Designing a nanobody against the flagellar biosynthesis repressor FlbT

The target is FlbT from Rhodospirillales: MPLRLKLKPQEKIVIGNTVIENGSKSATFLIHSKSIILREKDIMQEEQANSPAKRIYYVSLLMYLSGSPEESKVHHPAFRELTRQFQEACPTPRAIELISIIGTRIFNEDFYGALKSARSLIEYEEKVLSEATKG

The starting nanobody is: EVQLAESGGGLVEPGGSLRLSCAASGRSLNIGTSGWGRQAPGKQRELVATILKFGITSYVDSVKGRFTISRDNAKNTVYLQMNSLKPEDTAVYYCNARRLRLPPARFSSWGQGTQVTVSS

Folding the sequences together gives this model.
Amino acid sequence: MPLRLKLKPQEKIVIGNTVIENGSKSATFLIHSKSIILREKDIMQEEQANSPAKRIYYVSLLMYLSGSPEESKVHHPAFRELTRQFQEACPTPRAIELISIIGTRIFNEDFYGALKSARSLIEYEEKVLSEATKG
Amino acid sequence: EVQLAESGGGLVEPGGSLRLSCAASGRSLNIGTSGWGRQAPGKQRELVATILKFGITSYVDSVKGRFTISRDNAKNTVYLQMNSLKPEDTAVYYCNARRLRLPPARFSSWGQGTQVTVSS
Repeated sequence: MPLRLKLKPQEKIVIGNTVIENGSKSATFLIHSKSIILREKDIMQEEQANSPAKRIYYVSLLMYLSGSPEESKVHHPAFRELTRQFQEACPTPRAIELISIIGTRIFNEDFYGALKSARSLIEYEEKVLSEATKG
Repeated sequence: EVQLAESGGGLVEPGGSLRLSCAASGRSLNIGTSGWGRQAPGKQRELVATILKFGITSYVDSVKGRFTISRDNAKNTVYLQMNSLKPEDTAVYYCNARRLRLPPARFSSWGQGTQVTVSS
């Protein structure tokens, strides 16, 4: 089943190794083959990864954008260390659950799903931090 | 953009050591993830070690315990200390700097390479 992709005016999106930039009007595309697909907003630079959860997201993104399974696996030790550090700092049942989901998806090479779960971890982290700073 | 220059390669006997250096230069010197890759004759380039700006290092199994990646931020230099070298480590070694960009093919920069040859 093709992936339906809607682009806003002037929006840039990555398909495989190609960047497309939409024109002045909204456009809809059907993508009939498997490809890496990322919007500009999904890209996180290392300097933006300024929290434990964001660092997990960043390493997962490195794996997703790797050119081969072998290159992706080079990042597994970093992923394991970062998730260990997160669980040590935040040993809640919800954090443990989210980390387990992300790890399972990485193991199964479901990197898109891993990124989605890592966004959930970022949202959870932000909620925890927001509650801690409201006084 | 970042420009990378590798040095420190050479000919060594099995069991020997070499230290590779990668100097980064350019207007935008805030390099993120750095690494070393290698390409043996007739093979694809493989990433063998990485160092993240937030301090975590990673290695492929074939070099783990023998190679150490490090970074000197003041010098914008990344090093690869290679100990207990084996003939199968013979390759051109390339430095890598990675910034995630669109398109993905542009998010890595590689240097020109330095030859490492391990033979008796």

The site is mostly helical. In the starting design, the binder's CDR3 places Leu100 against target Tyr58, Leu61 and Leu62, and Leu102 against Val14 and Ile43. From CDR2, Phe54 and Ile56 cover a neighboring surface that includes target Tyr58, Ala78 and Leu82. The target's Glu46, Glu47 and Glu71 provide hydrogen bonds and salt bridges. Numbering is sequential along each chain and follows no antibody scheme.

All structures and binding effects here are computed, and none has been tested by experiment.

Trial 1. L52T decreases predicted affinity relative to the starting design. Binder Leu52, in CDR2, only grazes target Glu46, Val59, Leu62 and Ala78, yet with threonine the model finds no reliable pose. Such light contacts explain little, though the leucine may help shape the loop in a way that a smaller, polar residue cannot. The starting design remains the running best.

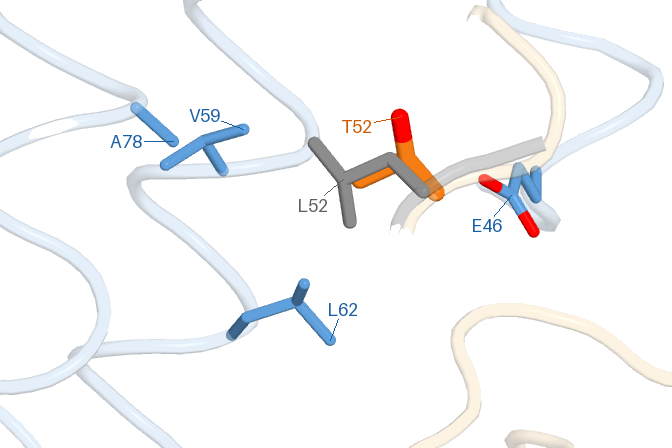
L52T near target Glu46, Val59, Leu62 and Ala78, with the old side chain in gray, the new one in orange and target residues in blue. Dashes in these pictures mark polar contacts in a single prediction; the description keeps to bonds found in a majority of the models.

Trial 2. With P104N, predicted affinity is about the same. The CDR3 proline rests on target Val14, whereas asparagine makes no lasting contact. Binder Ala105 and Phe107 take up packing on Val14, which may offset the loss. The change is not kept.

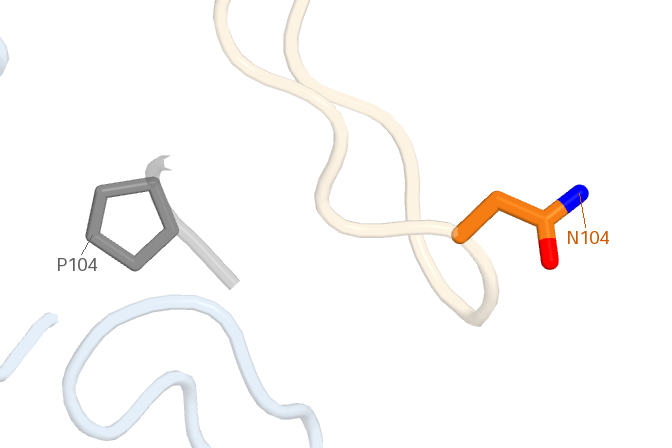
P104N, with the old binder laid onto the new pose and no target residue near enough to draw.

Trial 3. K53S/R98I makes the nanobody far more likely to bind, by the model. In CDR2, Ser53 keeps the lysine's backbone hydrogen bond and packing with target Glu46. In CDR3, Arg98 gives up a salt bridge to target Glu71 and becomes an isoleucine that just brushes Tyr58 and Leu62. These contacts do not account for so large a gain. Removing long, charged side chains beside a hydrophobic surface may lower the cost of burying it, but neither change is tested alone. Both enter the running best.

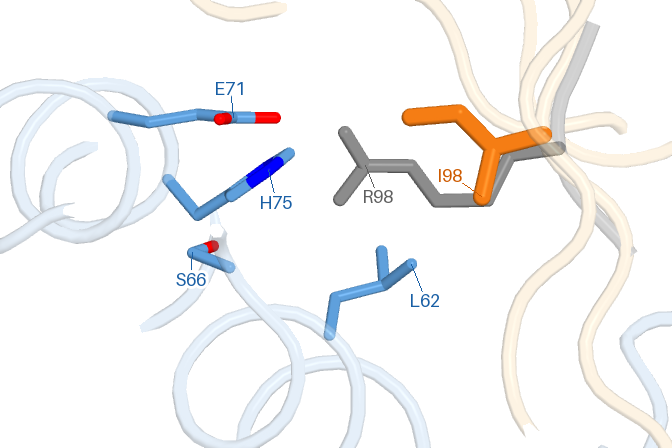
R98I with target Leu62, Ser66, Glu71 and His75.

Trial 4. S58K/A105F sharply decreases predicted affinity. Beforehand, CDR2 Ser58 lies against target Pro77 and hydrogen-bonds to the Ala78 backbone, while CDR3 Ala105 touches target Val14 and Leu65. The variant cannot be placed with confidence. Both changes put a large side chain where a small one sits close to the target, so crowding at either is plausible. Neither is kept.

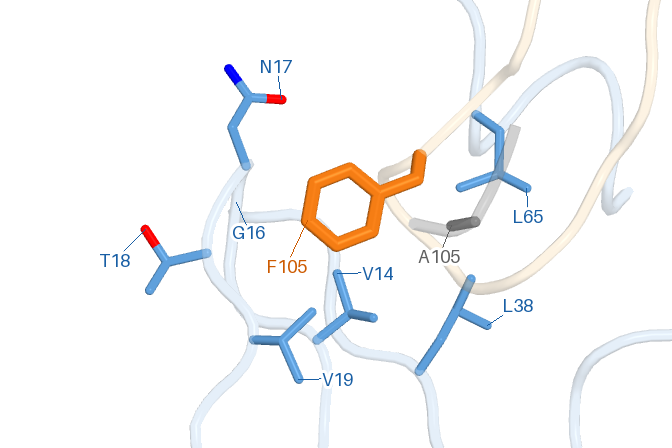
A105F, with the variant laid onto the earlier pose, among target residues including Val14, Asn17, Val19 and Leu65.

Trial 5. Predicted affinity increases with L100I/P103E/A105V, all in CDR3. Leu100 contacts target Tyr58, Leu61 and Leu62, while Ile100 sits against Ile43, Leu61 and Leu65 and makes a backbone hydrogen bond to Gln45. Glu103 forms a salt bridge with target Lys12, where proline has no steady partner. Position 105 shifts from target Val14 and Leu65 to Asn17. Elsewhere, binder Ile56 reaches target Glu81, and binder Asn30 loses its hydrogen bond to Glu47. The new charge pair is an appealing explanation, but the three effects cannot be separated. This variant becomes the running best.

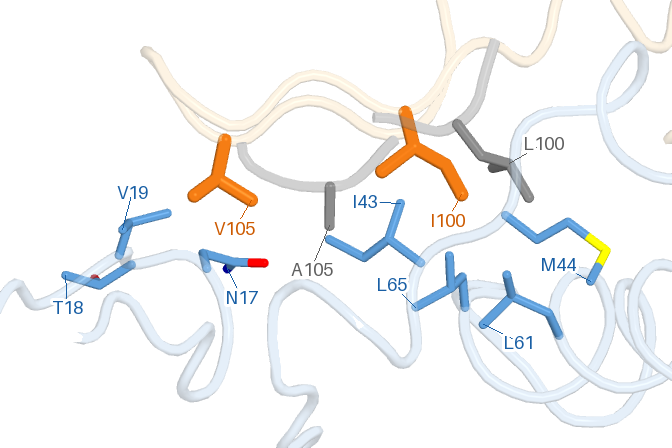
L100I and A105V with target residues including Asn17, Ile43, Leu61 and Leu65.

Trial 6. The S58R/L102H variant is much less likely to bind, by the model. In the running best, Ser58 touches target Pro77, and CDR3 Leu102 lies on target Glu40 and Ile43. No dependable pose emerges after the changes. A long, positive residue at 58 again accompanies a steep drop, which hints at limited room, although the more polar histidine could equally spoil the packing at 102. Both changes are dropped.

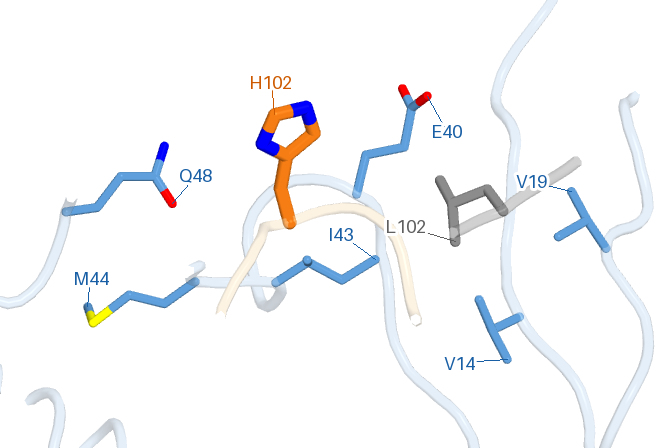
L102H, with the variant laid onto the earlier pose, near target residues including Val14, Val19, Glu40 and Ile43.

Trial 7. N30H/I100Q brings a large decrease in predicted affinity. Neither residue at CDR1 position 30 holds a steady contact. Gln100 retains the backbone hydrogen bond to target Gln45 and still meets Leu61 and Leu65, but loses Ile43. Burying a polar amide among leucines is the likelier cost, though an effect of His30 cannot be excluded. The running best stays as it is.

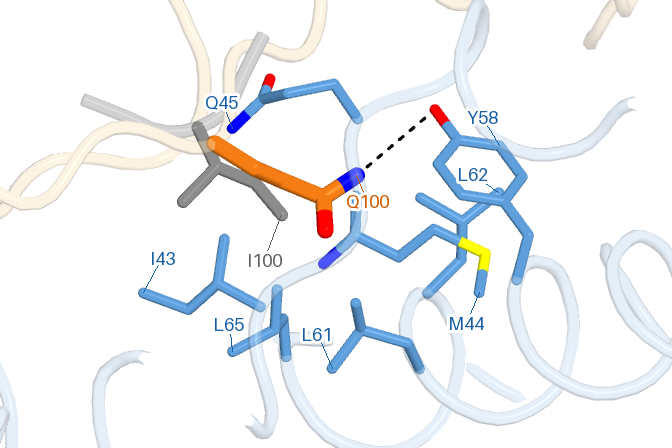
I100Q among target residues including Ile43, Gln45, Leu61 and Leu65.

Trial 8. S53F leaves predicted affinity essentially unchanged. Serine's backbone and side-chain hydrogen bonds to target Glu46 give way to a ring lying against Glu46, Ala49 and Tyr58. Binder Thr50 gains contact with target Val74, and binder Arg99 forms a salt bridge with Glu46. Meanwhile, binder Leu52 and Phe54 lose target Tyr58, and Thr33 loses Leu62. The gains and losses appear to cancel, and Ser53 stays.

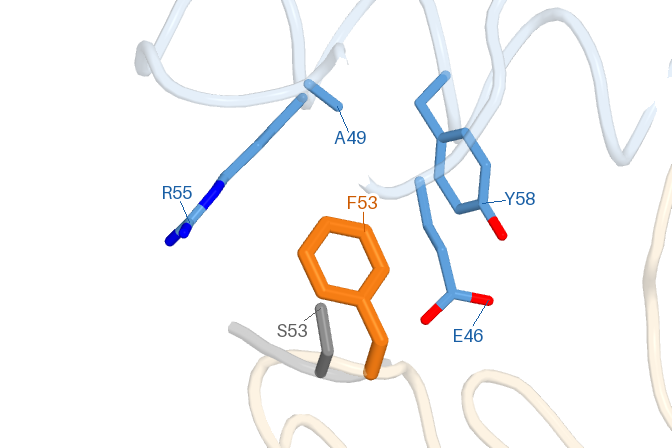
S53F with target Glu46, Ala49, Arg55 and Tyr58.

Trial 9. After I56M, the nanobody is about as likely to bind as before, by the model. Both side chains at this CDR2 position touch target Ala78, Glu81 and Leu82, suggesting that either hydrophobic shape serves. Binder Thr33 loses its backbone hydrogen bond to target Glu46 without an evident net cost. Ile56 is retained.

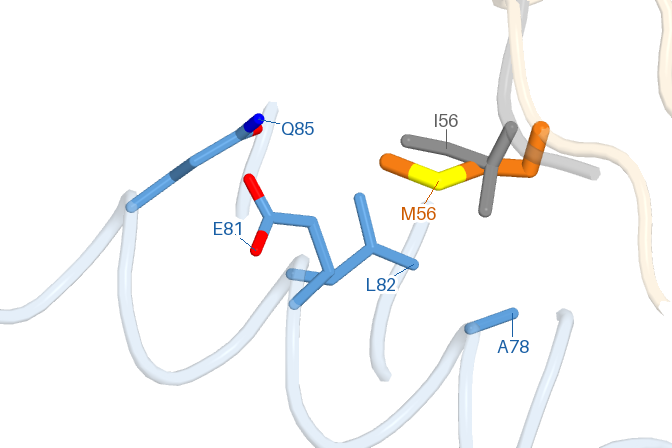
I56M beside target Ala78, Glu81, Leu82 and Gln85.

Trial 10. Predicted affinity decreases with I100T. Threonine hydrogen-bonds to the backbone of target Met44 and touches Tyr58 and Leu61, but gives up isoleucine's contacts with Ile43, Leu65 and Gln45. Binder Thr33, Ile98 and Arg99 also lose packing, while Leu102 gains target Lys12. Because this change comes alone, it supports the inference from trial 7 that the patch prefers a sizable nonpolar side chain, even over a new hydrogen bond. Ile100 stays.

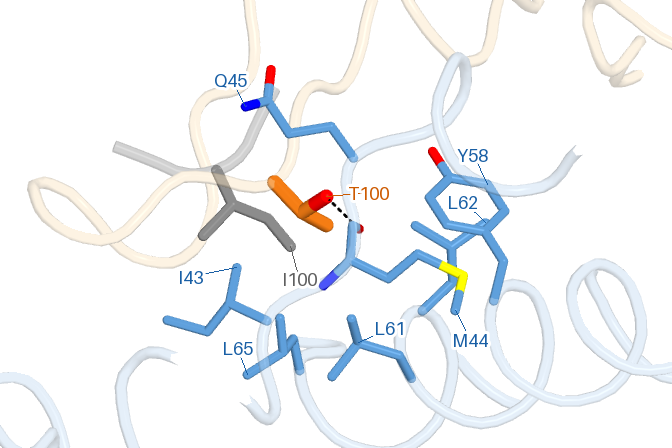
I100T with target residues including Ile43, Met44, Tyr58, Leu61 and Leu65.

Trial 11. S53A/F107Y has little effect on predicted affinity. Ala53 still touches target Glu46 but loses serine's hydrogen bonds. In CDR3, Phe107 rests on target Ile36 and Leu65, whereas tyrosine finds no stable contact. Binder Thr33 and Leu52 also lose contacts. In possible compensation, binder Asn30 regains its hydrogen bond to target Glu47, and Ile100 picks up Tyr58 and Leu62. Neither change is carried forward.

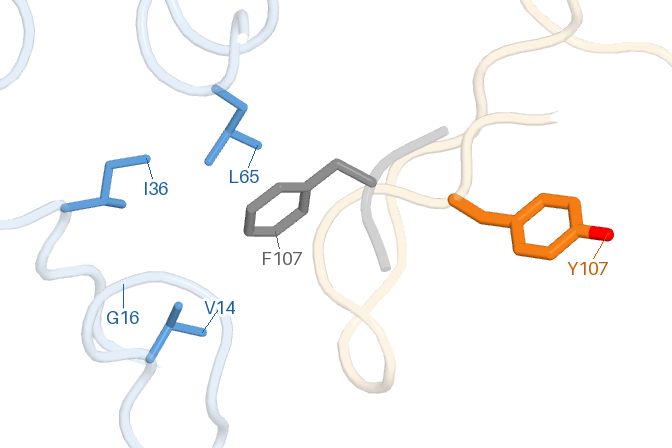
F107Y with target Val14, Gly16, Ile36 and Leu65.

Trial 12. G32Y increases predicted affinity. This CDR1 position only skims target Glu46, whether it is glycine or tyrosine, so direct contact does not explain the result. Binder Ser58 gains a hydrogen bond to the backbone of target Val74, while Thr33 loses packing on Tyr58 and Leu62, and Ile56 on Glu81. Replacing a flexible glycine may steady the loop, but that is conjecture. Tyr32 joins the running best.

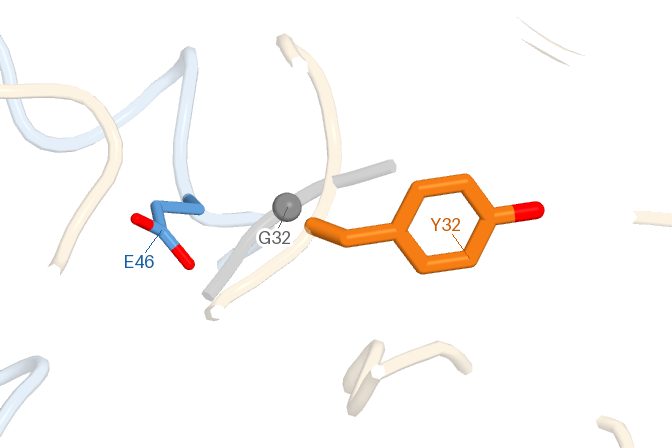
G32Y beside target Glu46.

Trial 13. With I31L, predicted affinity holds roughly level. The CDR1 isoleucine lightly brushes target Glu46 and Glu47, and leucine brushes only Glu47, as fits a conservative swap at the rim. Binder Val105 and Phe107 gain contact with target Asn17 and Ile36, respectively, to no clear benefit. The change is set aside.

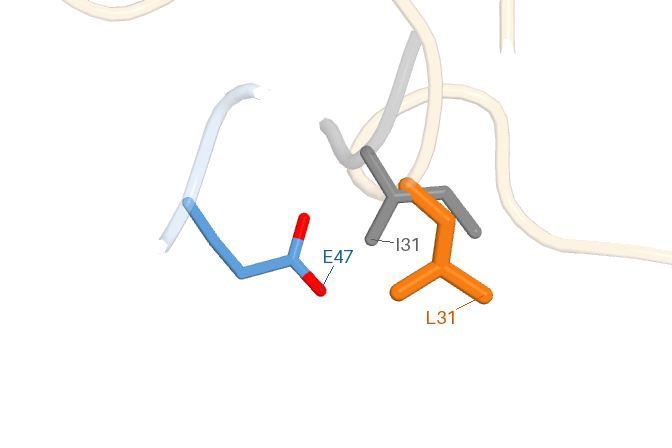
I31L beside target Glu47.

Trial 14. T57V makes binding neither clearly more nor less likely, by the model. Neither of these similarly shaped CDR2 residues engages the target steadily, so the hydroxyl seems dispensable. Binder Ile56 adds packing on target Glu81, and Val105 on Asn17 and Thr18, but the running best is unchanged.

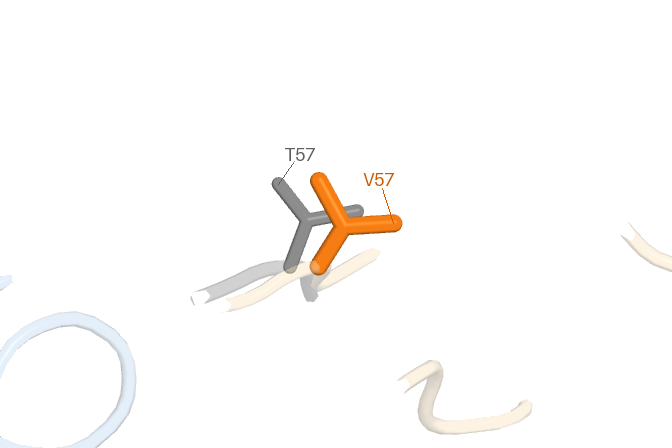
T57V, with no target residue near enough to draw.

Trial 15. T33A/S58V/L102I is less likely to bind than the running best, by the model. In CDR1, Ala33 keeps the backbone hydrogen bond to target Glu46 and touches Tyr58, but loses threonine's side-chain bond. Val58 lies on target Val74 and His75, giving up serine's contact with Pro77 and its hydrogen bonds to the Val74 and Ala78 backbones. Ile102 keeps target Glu40 but trades Val19 and Ile43 for Val14. Packing elsewhere shifts in both directions. Losing two hydrogen-bonding hydroxyls is a plausible cause, though no single change can be blamed, and none is kept.

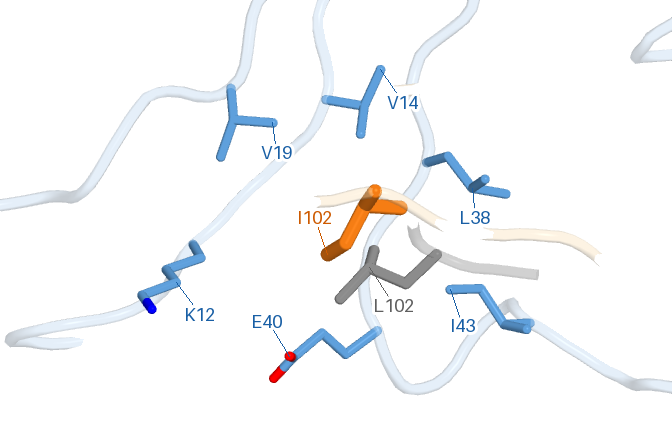
L102I with target Lys12, Val14, Val19, Leu38, Glu40 and Ile43.

The best design overall comes from trial 12 and carries G32Y/K53S/R98I/L100I/P103E/A105V. Its predicted affinity is far higher than the starting design's, and its interface is modeled with confidence.

Its sequence is: EVQLAESGGGLVEPGGSLRLSCAASGRSLNIYTSGWGRQAPGKQRELVATILSFGITSYVDSVKGRFTISRDNAKNTVYLQMNSLKPEDTAVYYCNAIRIRLEPVRFSSWGQGTQVTVSS

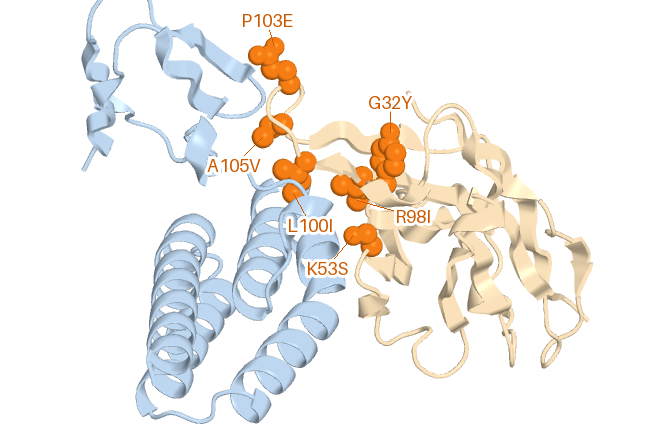
The whole final complex, with the target in pale blue, the binder in pale orange and side chains that differ from the start as orange spheres.

The predictions favor a hydrophobic center with polar contacts around it. Binder position 100 suits isoleucine or leucine against target Tyr58, Leu61, Leu62 and Leu65. Leucine at 52 is preferred over threonine, and position 56 accepts isoleucine or methionine. Binder Phe54, which is never varied, covers target Tyr58 and Leu82, while Leu102 and Val105 extend the packing to target Val19, Ile43 and Val14.

Around that center, the favored design uses small hydroxyl residues, with Thr33 bonding to target Glu46 and Ser58 to the backbone of Val74 and Ala78. Binder Arg99, Glu103 and Arg106 pair with target Glu47, Lys12 and Glu71, respectively, although none of these polar contacts is tested in isolation. The model also prefers tyrosine to glycine at binder position 32, and Ser53 with Ile98 to the original lysine and arginine, even at the price of a salt bridge. Position 53 tolerates other uncharged residues, and the swaps tried at 31, 57 and 104 matter little.

The clearest things to avoid, by these predictions, are polar side chains at binder position 100 and threonine at 52. Lysine, arginine or valine at 58, alanine at 33, histidine or isoleucine at 102 and phenylalanine at 105 also deserve caution, though each appears only alongside other changes.